# Reading the interface of a minibinder for an archaeal protein

The starting design is a 63-residue minibinder that rests two helices and two strands against its target, the mannose-6-phosphate isomerase type II C-terminal domain-containing protein of a Nitrososphaerota archaeon. Every structure and binding effect described here is computed, not measured.

Target sequence: MLVDIKNISDVYTVKKPWGYEKWIADGNPNFSYALKEIFFKAPYRTSIQFHKFKEETNYVQSGKGILFYSKDPINVESFEKNEYSQESLKKIIDELEQTELIGGTVIHLKPGCVHRVEAIEDLTIIETSSIHLDDVFRISDDTGRKHGRIDTEHPG

Starting design: QLTEEQEEAVEYQKEALKDFFAEFGEDDIEFKVKGDFLYVYDANGEYAEAPIANLLKAYKKEQ

The predicted pose of the binder on its target:
């Protein structure tokens, strides 16, 4: 099919505890990229996460929020081997930089960048990324929760 | 312990989020207050959190 035309209302929508994602281009095998419209409901924030391979570009369409991010990449292989202590992970989280998310903000995230989004006002972001499965790693920022790779699309 | 106003803000936000997700026909989210945060979990193990201070700030704007 050379052209496939549909309205955003017909696009596959994935509910998240903080909002939803509309998968405009759903990646492999249909596309060589992913493109999502992501809605973040205020006043919630996402888990703290990073990717091993995935690169992202995020364009803030509307709303207001905060991106928490690391200036340096986490060592993903060390994380996978449980070589980070709880103290080291807490330090990474405590040292995250912050930047305001407002309409027109453009952000490029490279693999290993530890990040979290907090919605101050209901926030809409358009995200494109490379395609990689099982490529979300979550850092627990609270006692009693486990760190590790979490397959958000295939719960374990 | 939460103050009375903090409890009101938390309950307000829980209902607002439940109403939001009613449009999806899904309601298997769970809430837990722990420390300074309201946590929201789905059946897949994904979660969101809101600082209770943010909930209170938003609630006061509506009063």
């Amino acid at each position: 099919m050379l052209v496939d035309i549909k309205n955003i209302s017909d696009v596959y929508t994935v509910k998240k505890p903080w909002g939803y994602e509309k998968w405009i281009a759903d990646g492999n095998p249909n596309f060589s990229y992913a493109l999502k419209e992501i809605f973040f409901k205020a006043p919630y924030r996402t888990s703290i996460q990073f990717h091993k391979f995935k690169e992202e570009t995020n364009y803030v369409q509307s709303g207001k929020g905060i991106l928490f991010y690391s200036k340096d990449p986490i060592n993903v292989e060390s994380f996978e081997k449980n070589e980070y202590s709880q103290e080291s992970l807490k330090k990474i989280i405590d040292e995250l930089e912050q930047t305001e998310l407002i309409g027109g903000t453009v952000i490029h995230l490279k693999p290993g960048c530890v990040h979290r989004v907090e919605a101050i006002e209901d926030l809409t972001i358009i995200e494109t990324s490379s395609i990689h499965l099982d490529d979300v790693f979550r850092i627990s920022d609270d006692t009693g929760r486990k760190h590790g790779r979490i397959d958000t699309e295939h719960p374990g | 312990q939460l103050t009375e106003e903090q409890e009101e803000a938390v309950e307000y936000q829980k209902e607002a989020l439940k109403d939001f997700f009613a449009e999806f026909g899904e309601d298997d989210i769970e809430f837990k207050v722990k420390g300074d945060f309201l946590y929201v979990y789905d059946a897949n193990g994904e979660y969101a959190e809101a600082p209770i201070a943010n909930l209170l700030k938003a609630y006061k704007k509506e009063q």

The binder's first helix lays Leu17, Phe20, Phe21 and Phe24 across the target's strands and loops. Its third strand runs past target Pro17, Trp18, Pro43 and Tyr44, with Glu49 making a backbone-to-backbone hydrogen bond to target Arg45. The second strand and second helix add further contacts.

Each trial modifies the working design, the best so far. Residues belong to the binder unless marked as the target's.

## Trial 1: Leucine in place of Phe24, glutamate in place of Tyr47

Phe24 touches target Thr13 and Tyr20, while Tyr47, on the third strand, meets target Ser47. What happens without these rings?

Prediction: Computed binding is weaker. Leu24 makes a backbone hydrogen bond to target Lys15. Glu47 forms a salt bridge with target Arg145 but approaches target Asp142, where repulsion may offset the gain.

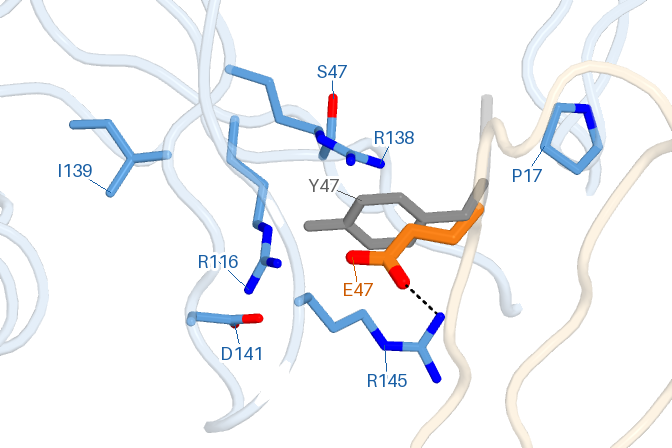
Glutamate (orange) in place of Tyr47 (gray), with target residues including Ser47 and Arg145 in blue. Here and below, any dashes link polar atoms that lie close in one sampled model; the text counts only contacts that most of the models share.

## Trial 2: Leucine in place of Phe24, methionine in place of Pro51

Pro51, on the third strand, grazes target Pro43 and Arg45. What if it goes, along with the ring against target Tyr20?

Prediction: Expected affinity is about the same, and neither substitution is kept. Leu24 leans on target Lys15, perhaps making up for the ring, while Met51 finds no lasting partner.

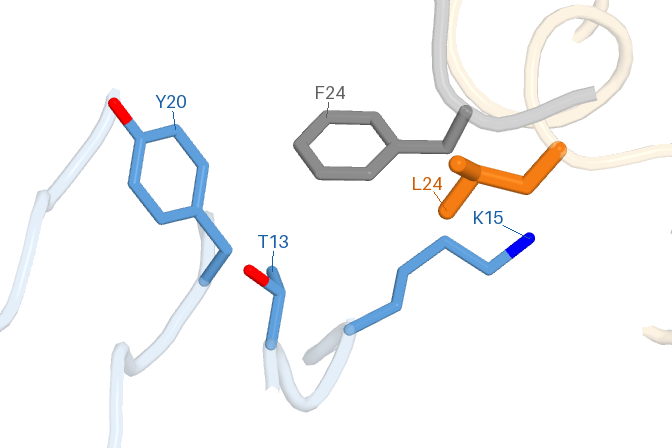
Leucine in place of Phe24, with target Thr13, Lys15 and Tyr20.

## Trial 3: Lysine in place of Glu7, leucine in place of Phe24, asparagine in place of Asp42

On the first helix, Glu7 has no stable contact and Phe24 meets target Thr13 and Tyr20. Asp42, on the second strand, brushes target Pro17. How does the trio fare?

Prediction: It is computed to be unfavorable. Leu24 engages target Lys15 as Phe21 loses it, and Lys7 and Asn42 add little contact. Extra net positive charge may suit this lysine-rich surface poorly.

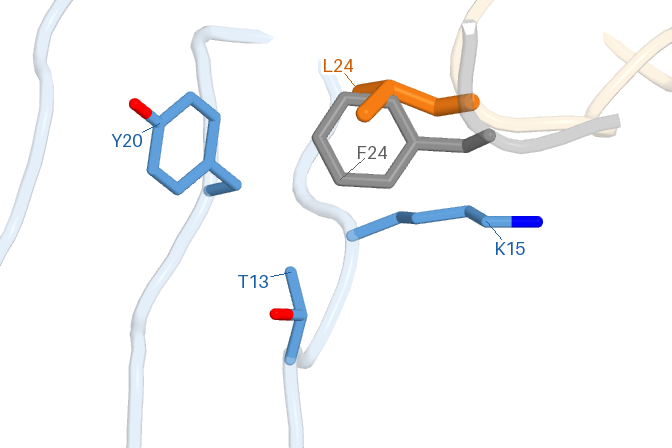
Leucine in place of Phe24, beside target Thr13, Lys15 and Tyr20.

## Trial 4: Arginine in place of Lys18, glutamate in place of Tyr47, valine in place of Leu55

Lys18, on the first helix, has no regular partner. Tyr47 touches target Ser47, and Leu55, on the second helix, covers target Pro43. Which way does the balance tip?

Prediction: Predicted binding is stronger, and this becomes the working design. Glu47 pairs with target Arg145, this time without crowding target Asp142, and Lys61 gains a salt bridge to target Glu121. These pairs plausibly help, since Arg18 and Val55 offer little contact, but no single substitution can be credited.

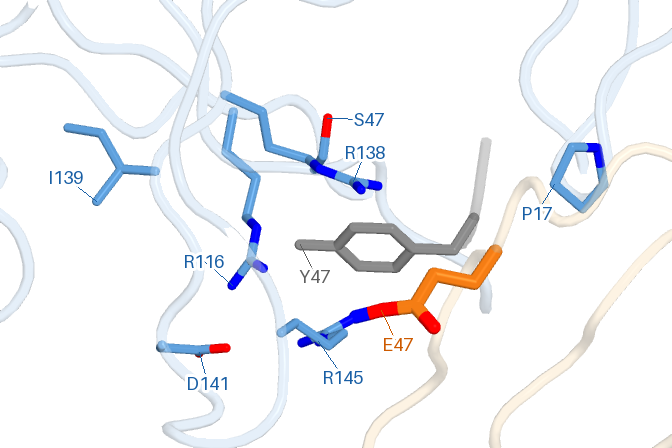
Glutamate in place of Tyr47, with target Ser47, Asp141 and Arg145.

## Trial 5: Tyrosine in place of Phe37, lysine in place of Leu38, methionine in place of Asp42

Phe37 rests on target Arg45, while Leu38 and Asp42 skim target Tyr44 and Pro17, respectively. What comes of remodelling the second strand?

Prediction: Affinity is expected to fall sharply. Tyr37 and Lys38 hydrogen-bond to target Arg45 and Tyr44, and Met42 lies against target Lys16 and Pro17. These added contacts do not explain the loss.

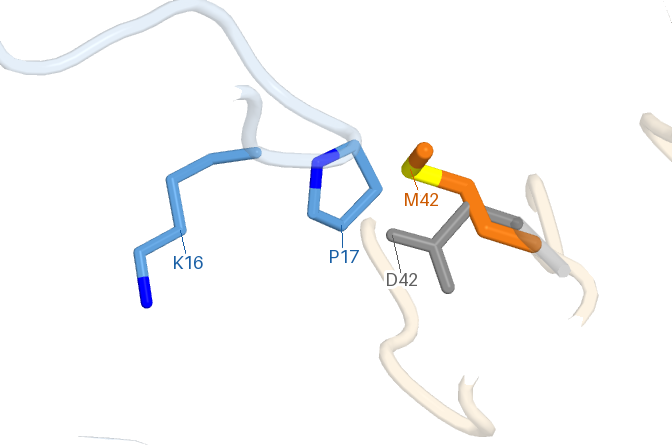
Methionine in place of Asp42, with target Lys16 and Pro17.

## Trial 6: Aspartate in place of Phe37, valine in place of Glu49

Both old residues touch target Arg45, and Glu49 forms salt bridges with it and target Arg116. Can the negative charge move to another strand?

Prediction: Modelled binding is weaker. Val49 retains the backbone hydrogen bond, but Asp37 makes no lasting contact. Losing the arginines' charge partner and the ring's packing is the likely cost.

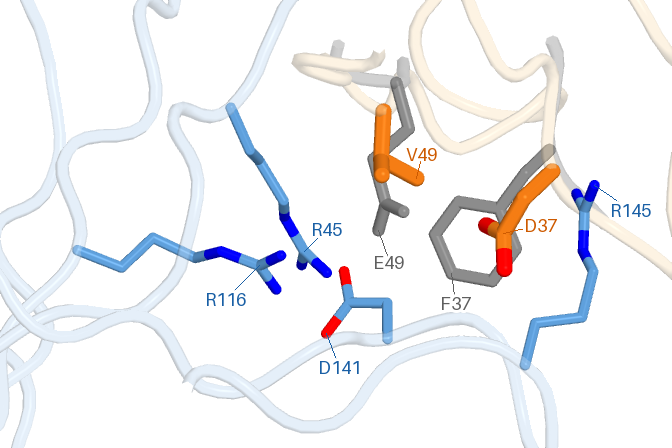
Valine in place of Glu49 and aspartate in place of Phe37, with target Arg45 and Arg116.

## Trial 7: Isoleucine in place of Leu17, serine in place of Ala48

Leu17 touches target Lys41 and Tyr44, and Ala48 nestles against target Pro17 and Trp18. Do a shifted branch and an added hydroxyl matter?

Prediction: The pair is computed to be strongly unfavorable. Ile17 keeps the same partners, and Ser48 adds a hydrogen bond to the backbone of target Arg45. Burying a hydroxyl among rings may cost more than that bond returns.

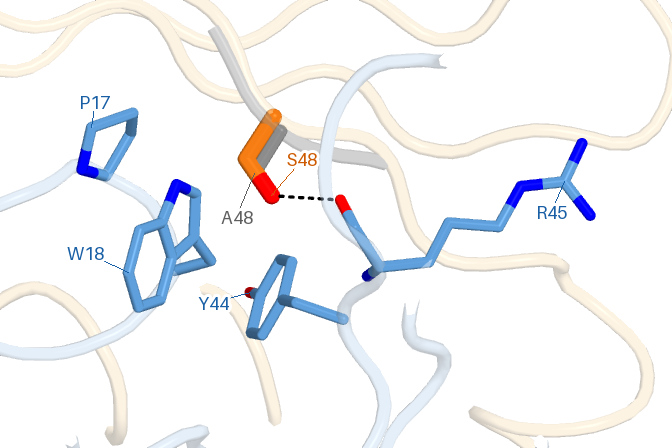
Serine in place of Ala48, with target Pro17, Trp18, Tyr44 and Arg45.

## Trial 8: Methionine in place of Ala50, histidine in place of Lys61

Ala50, on the third strand, sits against target Pro43 and Tyr44. Lys61, on the second helix, pairs with target Glu121. What follows from more bulk and less charge?

Prediction: Predicted binding is much weaker. His61 loses the salt bridge. Met50 keeps alanine's partners, but Leu17 and Val40 leave target Tyr44, which suggests crowding.

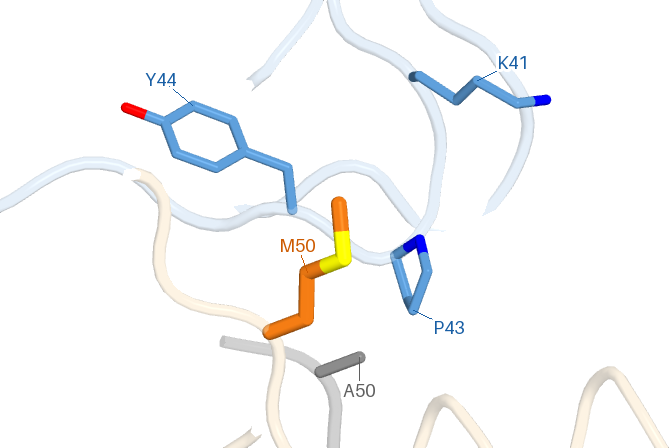
Methionine in place of Ala50, with target Lys41, Pro43 and Tyr44.

## Trial 9: Lysine in place of Gln13, glutamine in place of Ala48

Gln13, on the first helix, touches target Pro43, and Ala48 faces target Pro17 and Trp18. How are longer side chains received?

Prediction: They are expected to reduce affinity greatly. The binder cannot be placed reliably, so its contacts are unknown. Glutamine may be too large for alanine's space.

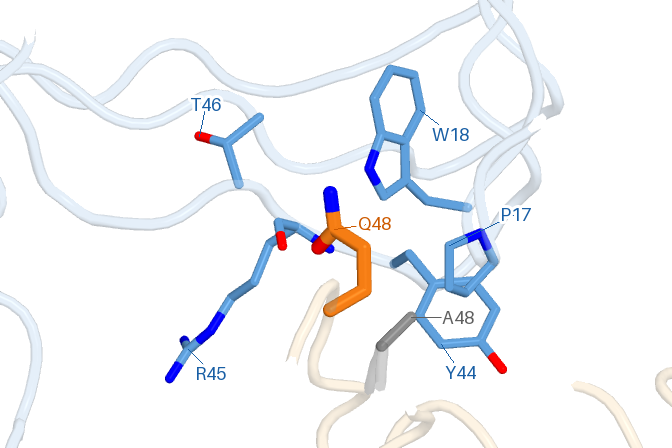
Glutamine in place of Ala48, with target Pro17, Trp18 and Tyr44.

## Trial 10: Isoleucine in place of Leu17, tyrosine in place of Glu47

Leu17 meets target Lys41 and Tyr44, while Glu47 pairs with target Arg145. What does restoring tyrosine do alongside isoleucine?

Prediction: Computed binding weakens. Ile17 holds its contacts, and Tyr47 touches target Arg145 without a salt bridge. The missing charge pair is a plausible cause, although isoleucine may contribute.

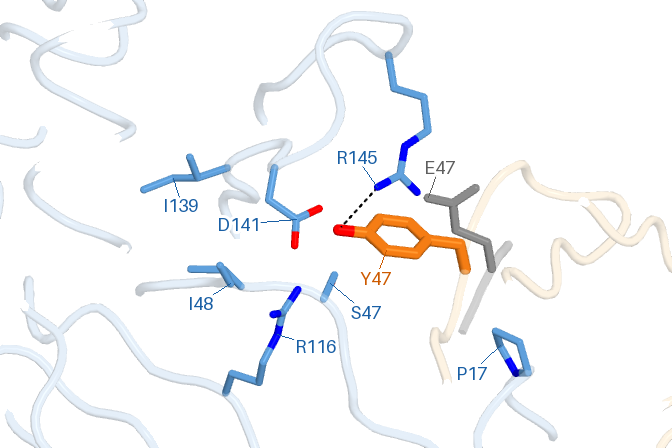
Tyrosine in place of Glu47, with target Ser47, Asp141 and Arg145.

## Trial 11: Tyrosine in place of Phe21, leucine in place of Phe24, arginine in place of Glu49

Phe21 lines target Lys15 through Pro17, Phe24 touches target Lys15 and Tyr20, and Glu49 bridges target Arg45 and Arg116. How does a charge reversal combine with these helix changes?

Prediction: The combination is computed to be highly unfavorable. Tyr21 and the Leu24 backbone add hydrogen bonds, and Arg49 pairs with target Asp141. Repulsion from the two target arginines probably outweighs these gains, and Lys61 also loses its salt bridge.

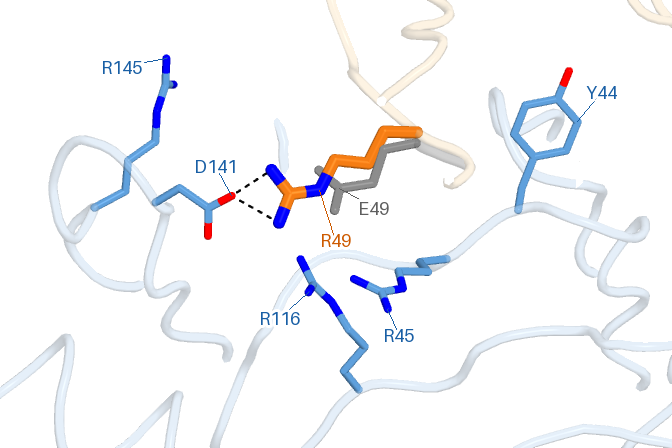
Arginine in place of Glu49, with target Arg45, Arg116 and Asp141.

## Trial 12: Tryptophan in place of Phe20, glycine in place of Ala48

Phe20 lies against target Tyr20, Phe39 and Lys41, and Ala48 against target Pro17 and Trp18. What if one grows while the other shrinks?

Prediction: Expected affinity drops steeply. Trp20 moves to target Lys15 and Gly19, and Gly48 hardly reaches the surface. Both appear to give up useful nonpolar packing.

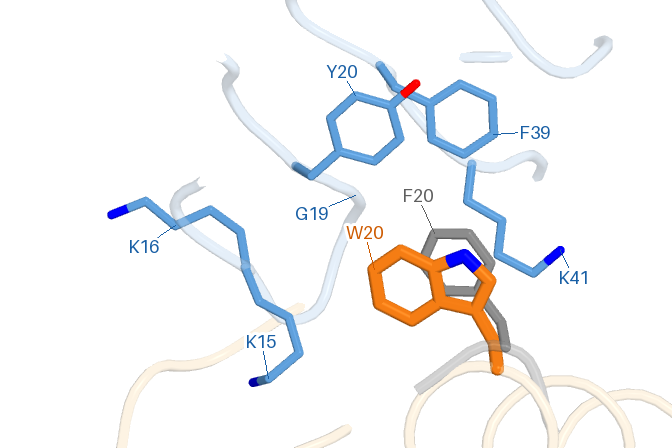
Tryptophan in place of Phe20, with target Lys15, Gly19, Tyr20 and Phe39.

## Trial 13: Threonine in place of Leu17, histidine in place of Phe21

Leu17 touches target Lys41 and Tyr44, and Phe21 covers target Lys15 through Pro17. How do smaller, polar residues compare?

Prediction: They are expected to enhance affinity, and both join the working design. Thr17 hydrogen-bonds to target Tyr44, and His21 to target Lys15 and the backbone of target Pro17. Asp42 gains a salt bridge with target Lys15. Together the substitutions seem to satisfy polar groups while preserving much of the packing.

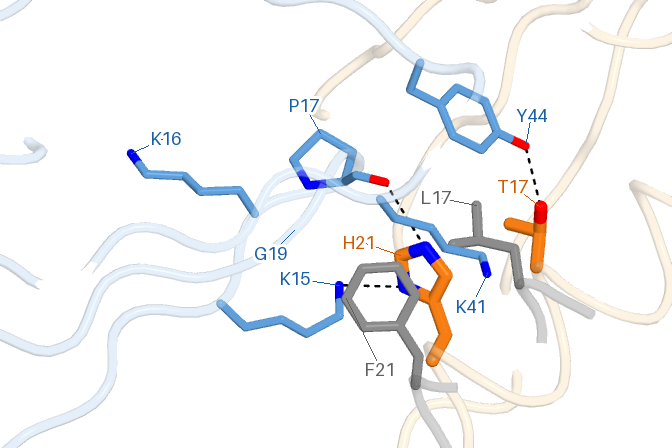
Histidine in place of Phe21 and threonine in place of Leu17, with target Lys15, Pro17 and Tyr44.

## Trial 14: Lysine in place of Phe20, arginine in place of Glu47

Phe20 contacts target Gly19, Tyr20, Phe39 and Lys41, while Glu47 pairs with target Arg145. What do positive charges do here?

Prediction: Predicted binding is essentially unchanged, and the working design stays. Lys20 still lies against target Phe39 and Lys41, presumably through its hydrocarbon stem. Arg47 finds target Asp142, perhaps trading one salt bridge for a comparable one.

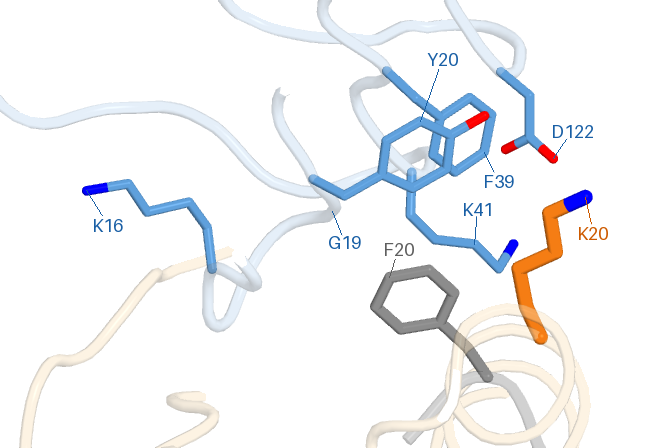
Lysine in place of Phe20, with target Tyr20, Phe39 and Lys41.

## Trial 15: Aspartate in place of Glu26, tyrosine in place of Phe37

Glu26, in a loop, pairs with target Lys15, and Phe37 rests on target Arg45. Do close chemical relatives make a difference?

Prediction: Computed affinity holds roughly level, and neither is adopted. Both preserve the old contacts, and the extra hydrogen bond from Tyr37 to target Arg45 brings no evident benefit.

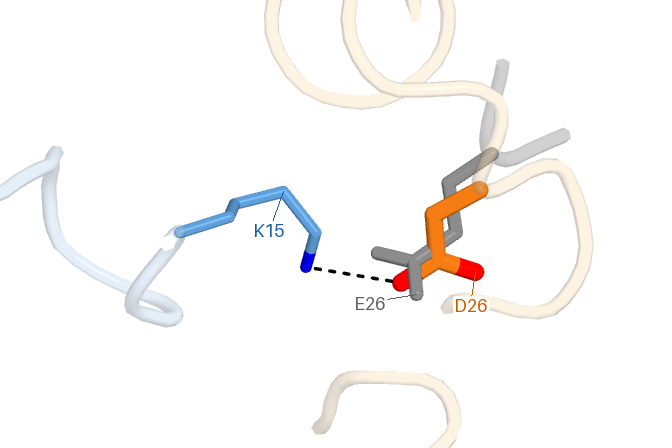
Aspartate in place of Glu26, with target Lys15.

## Trial 16: Phenylalanine in place of both Asn54 and Val55

On the second helix, Asn54 hydrogen-bonds to target Glu118 and Val55 touches target Pro43. Does this patch suit two rings?

Prediction: Modelled binding is far weaker. Both rings reach target Pro43, and Phe54 also meets target Ile120. That packing apparently cannot repay the lost hydrogen bond and the broken salt bridges of Asp42 and Lys61.

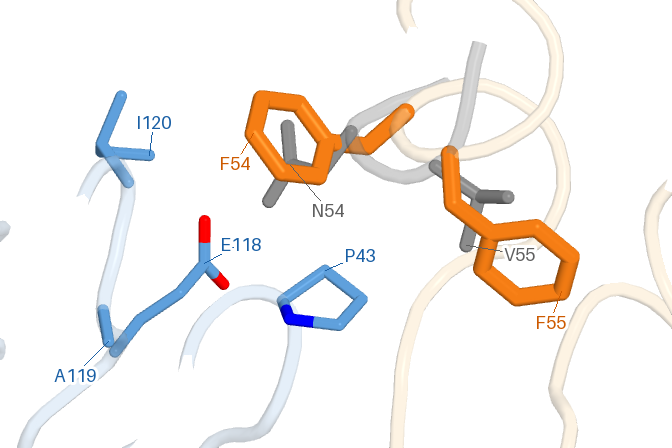
Phenylalanine in place of Asn54 and Val55, with target Pro43, Glu118 and Ile120.

## Trial 17: Isoleucine in place of Leu38, glutamate in place of Asn54

Leu38 only brushes target Tyr44, while Asn54 bonds to target Glu118. How does the interface respond?

Prediction: The changes are computed to be unfavorable. Ile38 has no lasting contact, and Glu54 sits near target Glu118, which probably repels it. Nearby, Val55 and Lys61 lose their partners.

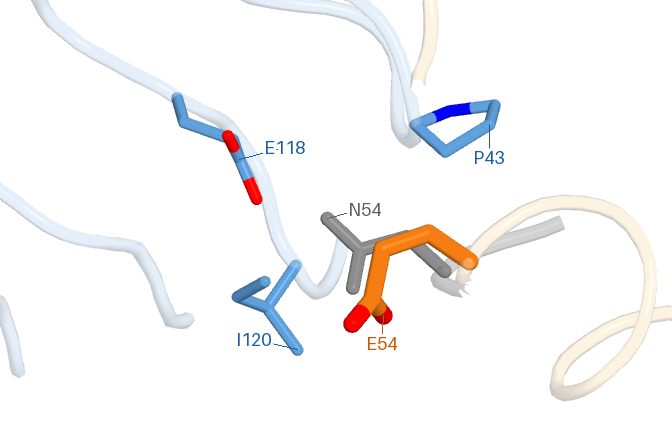
Glutamate in place of Asn54, with target Pro43, Glu118 and Ile120.

## Trial 18: Aspartate in place of Phe37, leucine in place of Glu46, tryptophan in place of Val55

Phe37 touches target Arg45, Glu46 on the third strand touches target Pro17, and Val55 touches target Pro43. What happens when all three change?

Prediction: Predicted binding is much weaker, and the binder shifts. Asp37 pairs with target Arg45, Leu46 reaches target Arg138 and Arg145, and Trp55 hydrogen-bonds to target Tyr44. Phe20 leaves target Tyr20 and Phe39, so the new contacts may come at the expense of better ones.

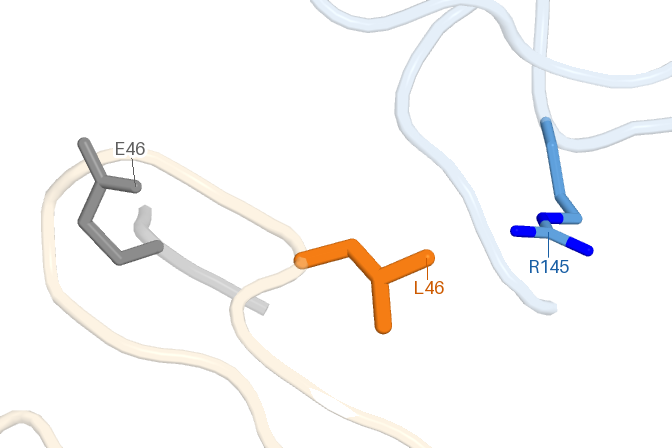
Leucine in place of Glu46, with target Arg145 and the old binder overlaid on the new pose.

## Trial 19: Glycine in place of both Phe20 and Asn54

Phe20 covers the patch around target Tyr20 and Phe39, and Asn54 bonds to target Glu118. What does removing both side chains do?

Prediction: It is expected to reduce affinity markedly. Those contacts vanish, and His21 loses its hydrogen bonds. Flexible glycine may also loosen both helices.

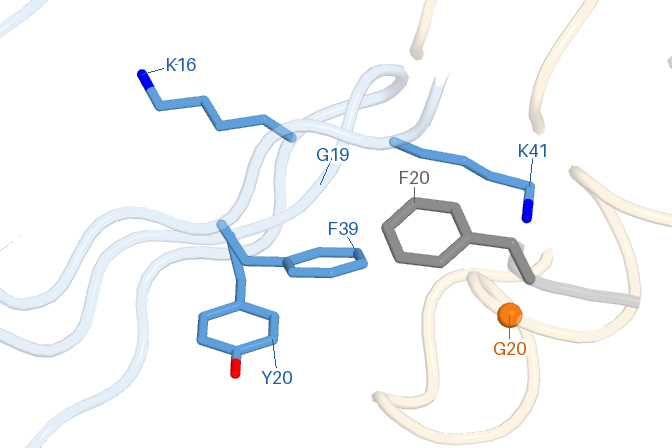
Glycine in place of Phe20, with target Tyr20, Phe39 and Lys41.

## The resulting design

The best design comes from trial 13, with far stronger predicted binding than the start. It carries Arg18, Glu47 and Val55 from trial 4, plus Thr17 and His21.

Final sequence: QLTEEQEEAVEYQKEATRDFHAEFGEDDIEFKVKGDFLYVYDANGEEAEAPIANVLKAYKKEQ

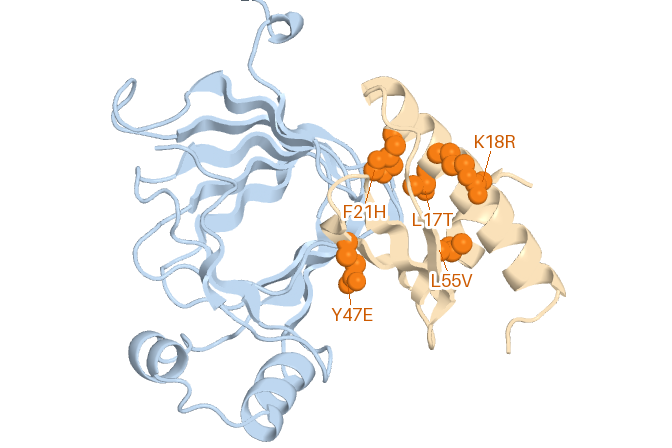
The final complex, with the target pale blue, the binder pale orange and side chains that differ from the start as orange spheres.

## What this target wants

The predictions favor a close-fitting third strand, with alanines at 48 and 50 against the target's loop rings and Glu49 facing target Arg45 and Arg116. Position 47 appears to suit a side chain that forms a salt bridge, with either charge possible in a suitable context.

On the first helix, they favor Thr17 and His21 together, combining packing with hydrogen bonds. Position 20 seems to need a side chain that reaches target Phe39 and Lys41, as phenylalanine and lysine do, and leucine shows no advantage over Phe24. Elsewhere, the preferred designs keep an aromatic ring at 37, acids near target Lys15, and Asn54 and Lys61 facing target Glu118 and Glu121.

The predictions argue against resizing the two alanines, positive charge at 49, negative charge at 37 or 54, tryptophan or glycine at 20, and bulky rings at 54 and 55. Because the substitutions come in groups, each of these preferences remains an inference.